The binder covers a surface of helices, strands and loops in the C-terminal part of its target, a EutP/PduV family microcompartment system protein from Veillonella. It is a 71-residue minibinder with two helices joined by a loop.

Target sequence: MRLKIMIIGPRQSGKTTLANVIEDKVNELKATSDIRYGEYTIDMPSGYLESPWMYDCLIASNQDASVVFFLVDPLQQKQEYPPSFSKSFHGTICGIITKCDLANEAQIQKAYDTLQWIGITEPVIEWSSKTEQGKEDILAYKEFCKLLY

Starting binder: MSEEELERELREMLLMIMRRMRMARQARYEASGGGPPSPEYREDQRYLLRMFRSGVEEAKELLERLRREEQ

Predicted complex (target, then binder):
Amino acid sequence: MRLKIMIIGPRQSGKTTLANVIEDKVNELKATSDIRYGEYTIDMPSGYLESPWMYDCLIASNQDASVVFFLVDPLQQKQEYPPSFSKSFHGTICGIITKCDLANEAQIQKAYDTLQWIGITEPVIEWSSKTEQGKEDILAYKEFCKLLY
Amino acid sequence: MSEEELERELREMLLMIMRRMRMARQARYEASGGGPPSPEYREDQRYLLRMFRSGVEEAKELLERLRREEQ
Repeated sequence: MRLKIMIIGPRQSGKTTLANVIEDKVNELKATSDIRYGEYTIDMPSGYLESPWMYDCLIASNQDASVVFFLVDPLQQKQEYPPSFSKSFHGTICGIITKCDLANEAQIQKAYDTLQWIGITEPVIEWSSKTEQGKEDILAYKEFCKLLY
Repeated sequence: MSEEELERELREMLLMIMRRMRMARQARYEASGGGPPSPEYREDQRYLLRMFRSGVEEAKELLERLRREEQ
């Protein structure tokens, strides 16, 4: 069975847009409270981050994934992640700073602090869906996942 | 070499690249004293990601060539 790319992120972080990029789909976005399974992705509802009771659901879904993307929106003031949260997940872990074309240097620095708080030690992708910065790196993770499984 | 053996070796190569990238990033973070990333750190990170992309593309091309030659 093909293991997928799990996508975790707060509300309006660009999570569904990223899922569509990986699935190679256009205009299929819907806000939903349910886990969305694509051919290559597992798009986790952002509300799961807002309740510690739901963290076990995020961790349980990790069994179906070989890569986990943790999204940080540098334009948002609040951090939704518990400390060292990435250490509860298996597989290849990658942090993604979304909307990087809209963020100033202080916001980017704070996004890196959030990723450190999460415990991310892999290279971080600075991504913009508008400029397509980071898209090639994201697609390389897709191909990496396909080659492994 | 069988296709299964080649795939296993390519998988091991990709995992090694990823481990090396993680080690390099961690070492750079520790060298900075755990502070905010410098422009040099971010540039090095972009370089590591370019190496990862190249490694994935090489693995993909080798596997595709093997499959064509075995037709």

All structures and all gains or losses described here are computed, not measured. Each step mutates the reference, the best design so far. In the text, residues numbered up to 71 are the binder's and higher numbers the target's.

What do L15V, P36V, R53G and K60R do to the starting binder? Computed binding drops sharply, and no reliable pose emerges. In the reference, helix 2's R53 forms salt bridges with target E136 and D137, which glycine cannot make. L15 and K60 rest on target L148 and L147, so several contacts are disturbed together.

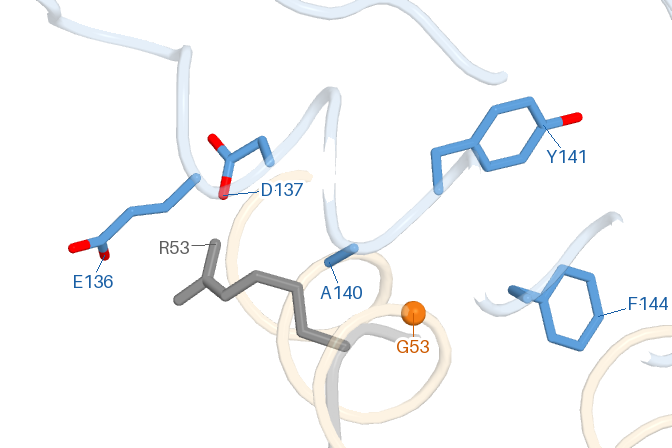
R53G near target E136, D137 and A140, with the old side chain gray, the new one orange and target residues blue. Throughout, dashed lines are the polar contacts of just the one model drawn; a bond that most other predictions lack is treated as absent in the text.

How do M16D, R25A and G35D fare? They are predicted to be beneficial and give the new reference. In helix 1, A25 still lies against target E122 and P123, so arginine's length seems unnecessary. Positions 16 and 35 make no lasting contact. L48 gains P123 while the hydrogen bonds from P37 to Q109 and Q45 to Y112 disappear, leaving the gain without a clear explanation.

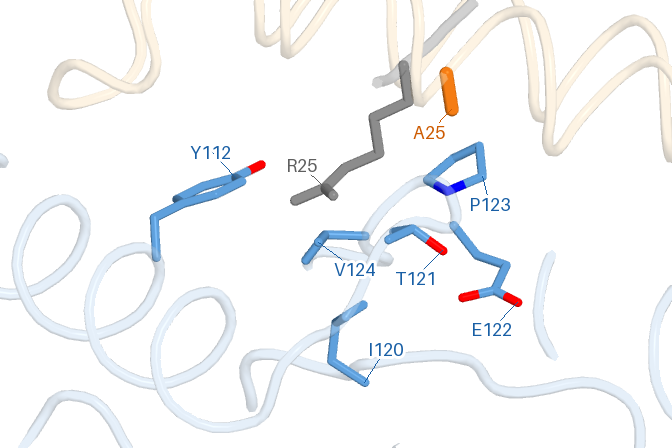
R25A beside target E122 and P123.

What follows from P36A, L49I, F52Y and R53M? The variant is a far poorer predicted binder, with no dependable pose. Methionine cannot replace R53's salt bridges. Also in helix 2, isoleucine reshapes the contact with target P123, I125 and D137, and tyrosine adds a hydroxyl where F52 meets A140, Y141 and F144. Any of these could contribute.

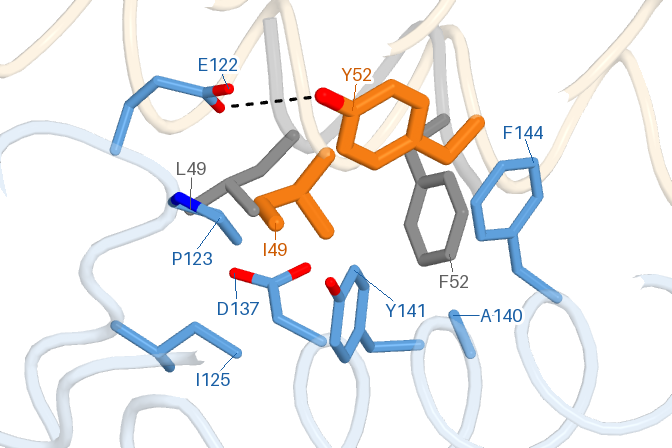
L49I and F52Y with target P123, I125, Y141 and F144.

What about R22H, Q26T, P37F and R42Y? Computed binding falls steeply. The pose shifts, and F37 lies on target E105 and I108, whereas proline lay on Q109 and Y112. H22 touches E122 without arginine's salt bridge, and Y42, in helix 2, loses the bridges to E105 and E126. Lost charge pairing is a plausible cause.

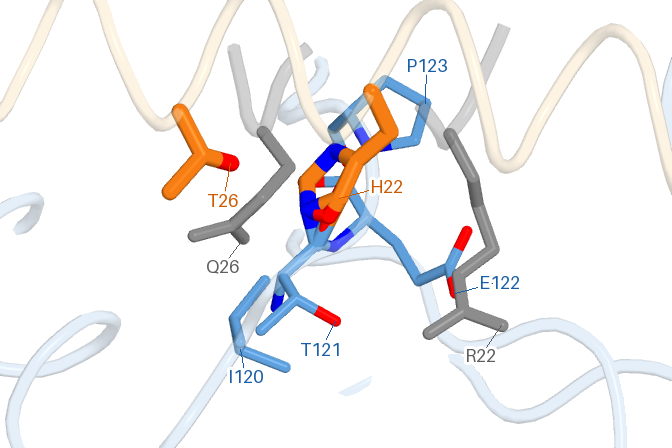
R22H and Q26T near target T121, E122 and P123.

How does the binder take P36L, P37S and F52L? They are predicted to be deleterious. In the loop, L36 reaches target Y112 and Q116, and S37 hydrogen-bonds to Q109. However, L52 keeps only Y141, giving up A140 and F144, and Y29 no longer packs against Q116. The lost aromatic ring may outweigh the new loop contacts.

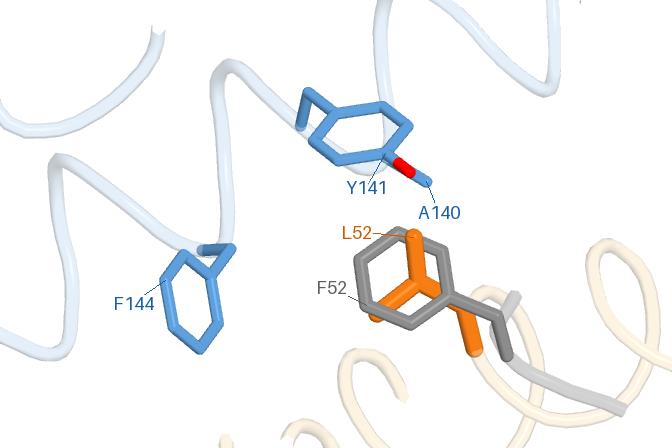
F52L facing target A140, Y141 and F144.

Where do R22N, Q26T and V56W lead? Computed binding goes far down, and the binder cannot be placed reliably. Asparagine lacks the charge that pairs R22 with target E122. Tryptophan may be too bulky where V56, in helix 2, meets E143 and F144.

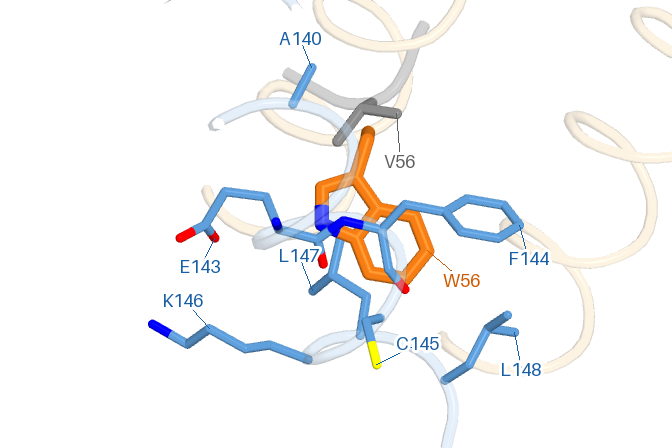
V56W laid onto the reference pose near target E143, F144 and L147.

What is the effect of L15V, Y29H, F52Q and V56G? The set is predicted to be strongly deleterious and yields no trustworthy pose. It shrinks the side chain on target L148, alters the hydrogen-bond partner of Q116, and strips nonpolar surface from positions 52 and 56, probably leaving F144 poorly covered.

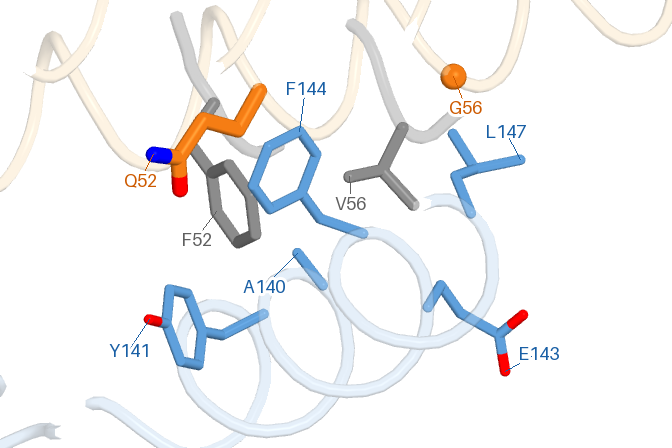
F52Q and V56G opposite target Y141, E143 and F144.

How do L15V, L49I and V56W perform together? They make a much poorer predicted binder, again without a credible pose. All three stay hydrophobic, which suggests that shape matters too. Valine and isoleucine branch close to the backbone and suit helices less well than leucine, while tryptophan needs far more room than valine.

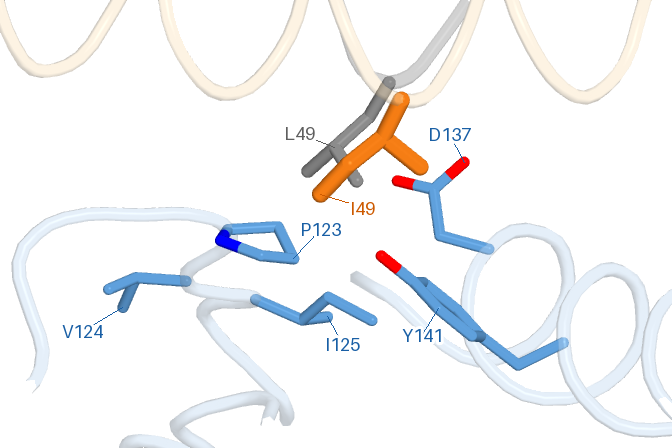
L49I beside target P123, I125 and D137.

What happens with R22W, A25R and Q45K? Computed binding declines greatly, with no pose to trust. Tryptophan removes the charge facing target E122, and A25R restores the starting residue. In helix 2, Q45 hydrogen-bonds to the backbone of V124, a fit that the longer, charged lysine may not reproduce.

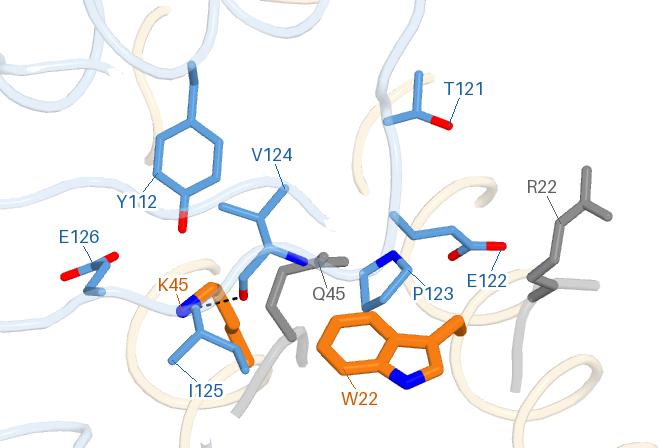
Q45K and R22W around target E122, P123 and V124.

What comes of A25E, Y41S, R42Q and V56A? They are predicted to be highly deleterious, and the placement is uncertain. Glutamate at 25 would sit near target E122 and might repel it. Glutamine cannot supply R42's salt bridges, and alanine offers F144 less surface than valine. Y41 only grazes Y112 in the reference.

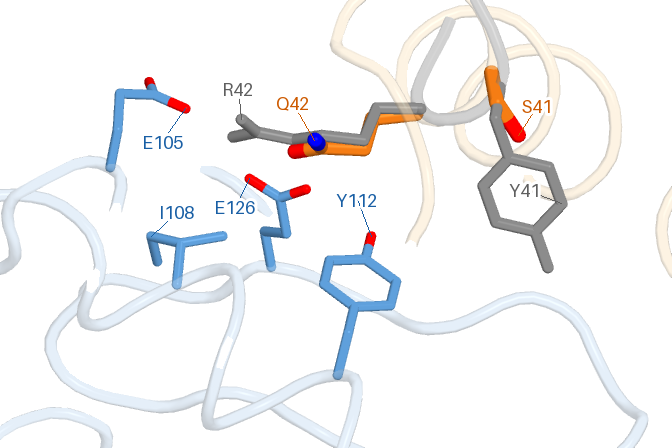
R42Q and Y41S laid onto the reference pose near target E105, Y112 and E126.

How about R42N, Q45Y and F52W, all in helix 2? Computed binding goes down heavily, leaving no reliable pose. Asparagine is short and uncharged where arginine pairs with target E105 and E126. The larger rings at 45 and 52 could crowd the surfaces around P123 and F144.

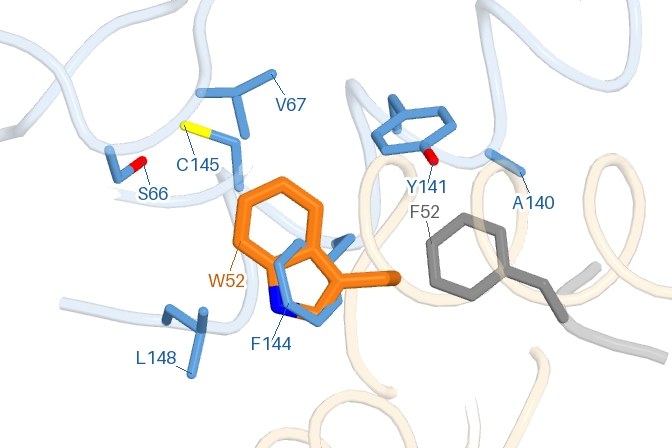
F52W laid onto the reference pose among target A140, Y141 and F144.

What do R20E, R22K, P36L and P37S bring? The result is a better predicted binder and becomes the reference. K22 trades the salt bridge with target E122 for packing there and a hydrogen bond to T92. Where proline touched Q109, L36 spreads over Y112, L115, Q116, I120 and V124, and its backbone hydrogen-bonds to Q116. S37 hydrogen-bonds to Q109, while E20 has no lasting partner. The same loop mutations fared worse alongside F52L, which hints that F52 matters, although positions 20 and 22 also differ.

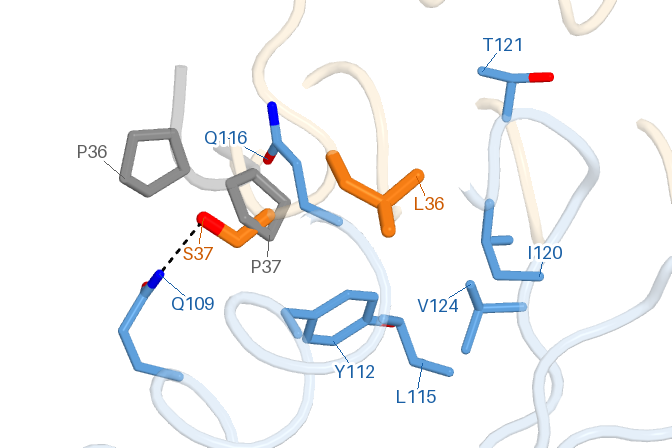
P36L and P37S near target Q109, Y112, L115 and Q116, with the old binder laid onto the new pose.

How does helix 1 respond to K22P, Q26R, A27I and Y29L? Computed binding goes down substantially. P22 loses the hydrogen bond to target T92, and proline may distort the helix. L29 loses tyrosine's contacts with Q116 and T121, A25 leaves P123, and L36's backbone bond to Q116 disappears. Positions 26 and 27 make little or no contact either way.

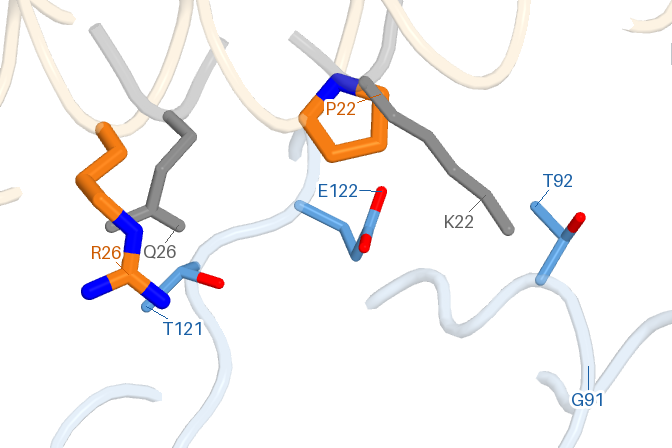
K22P and Q26R near target G91, T92, T121 and E122.

What do A25I, R42Y and L63V change? They are predicted to be very deleterious, with no convincing pose. Tyrosine again removes the charge facing target E105 and E126, and isoleucine adds bulk where A25 meets P123. L63, late in helix 2, only brushes L147 in the reference.

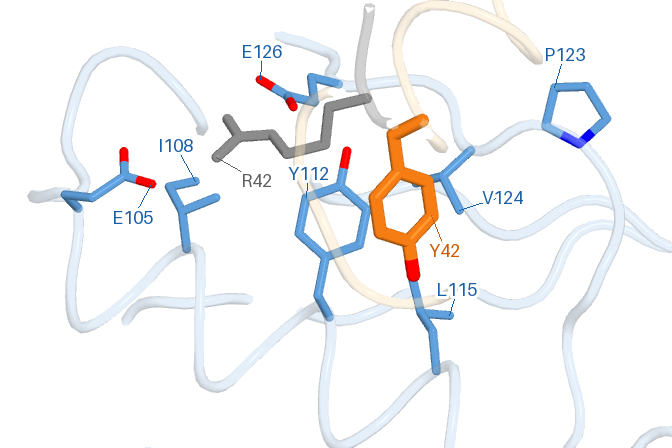
R42Y laid onto the reference pose near target E105, Y112 and E126.

What results from Y29L, S32T and L63K? Computed binding goes up, and this variant becomes the reference. L29 stays against target T121 but lacks tyrosine's hydrogen bond to Q116, so that bond appears dispensable. T32 makes no lasting contact, and K63 merely skims L147. Y41, L48 and L49 each lose an interaction, so the contacts do not explain the gain.

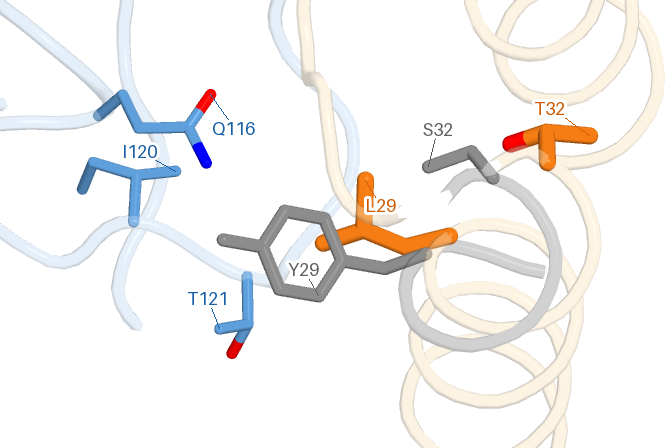
Y29L and S32T near target Q116, I120 and T121.

How do L29Y, R42V, L49H and F52E turn out? They give a far poorer predicted binder that finds no dependable pose. Besides restoring tyrosine at 29, they remove R42's charge and make two hydrophobic positions polar. Glutamate at 52 seems ill suited to target A140, Y141 and F144.

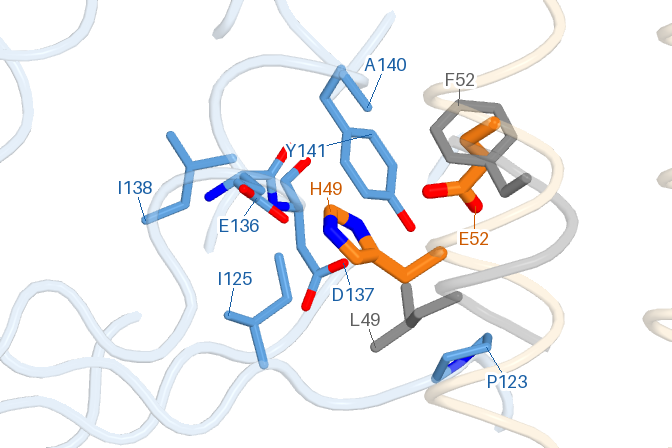
L49H and F52E laid onto the reference pose near target P123, D137 and Y141.

What happens with L15W, Q45L and R53L? Computed binding falls a long way. W15 keeps target L148 and adds Y149, but L45 cannot hydrogen-bond to Y112 or V124, and L53 loses the salt bridges to E136 and D137. K22 also loses its bonds to G91 and T92, and D35 approaches the like-charged D113. New nonpolar contacts apparently fail to compensate.

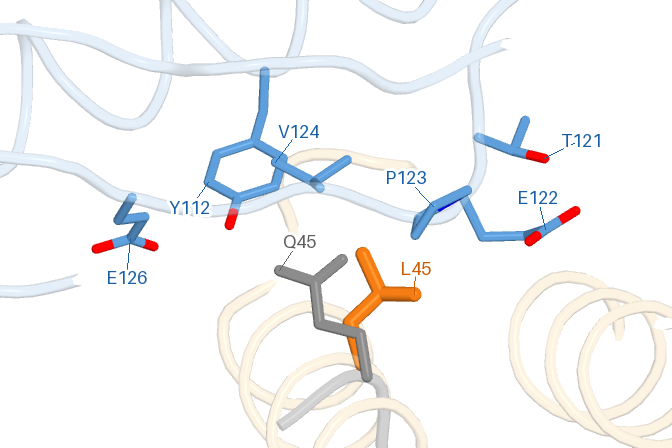
Q45L among target Y112, E122 and V124.

What is the effect of R11Y, L14E and L49F? They are predicted to be strongly deleterious, and no pose is reliable. In helix 1, R11 rests on target L148, and L14 on F144, L147 and L148, a hydrophobic patch where glutamate is probably costly. Phenylalanine at 49 may crowd P123 and D137.

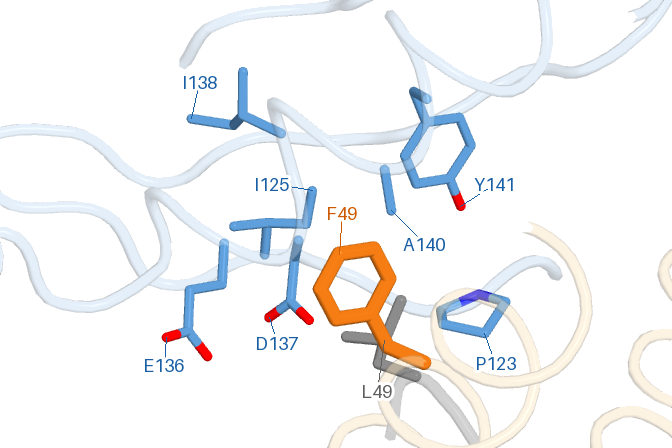
L49F laid onto the reference pose near target P123, I125 and D137.

The best design overall carries M16D, R20E, R22K, R25A, Y29L, S32T, G35D, P36L, P37S and L63K. It is a far better predicted binder than the start, with a confidently modelled interface.

Final binder: MSEEELERELREMLLDIMREMKMAAQARLEATGGDLSSPEYREDQRYLLRMFRSGVEEAKELKERLRREEQ

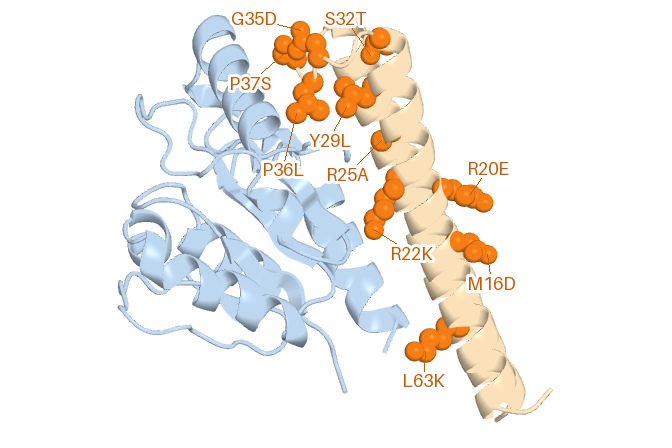
The final complex, with the target pale blue, the binder pale orange and side chains that differ from the start as orange spheres.

Because mutations always came in groups, the preferences at single positions are inferences. The predictions favor hydrophobic L14, L15, M18, F52 and V56 over the target patch of Y141, F144, L147 and L148, with M21, a small A25 and L49 around P123. They favor arginine at 42 for E105 and E126, and at 53 for E136 and D137. Hydrogen bonds come from Q45 to Y112 and V124, K22 to G91 and T92, and S37 to Q109, while L36 covers L115, Q116 and I120. The predictions disfavor removing either arginine's charge, replacing Q45, putting charges against the hydrophobic patch or proline in helix 1, and changing side-chain size or shape at 15, 49, 52 and 56.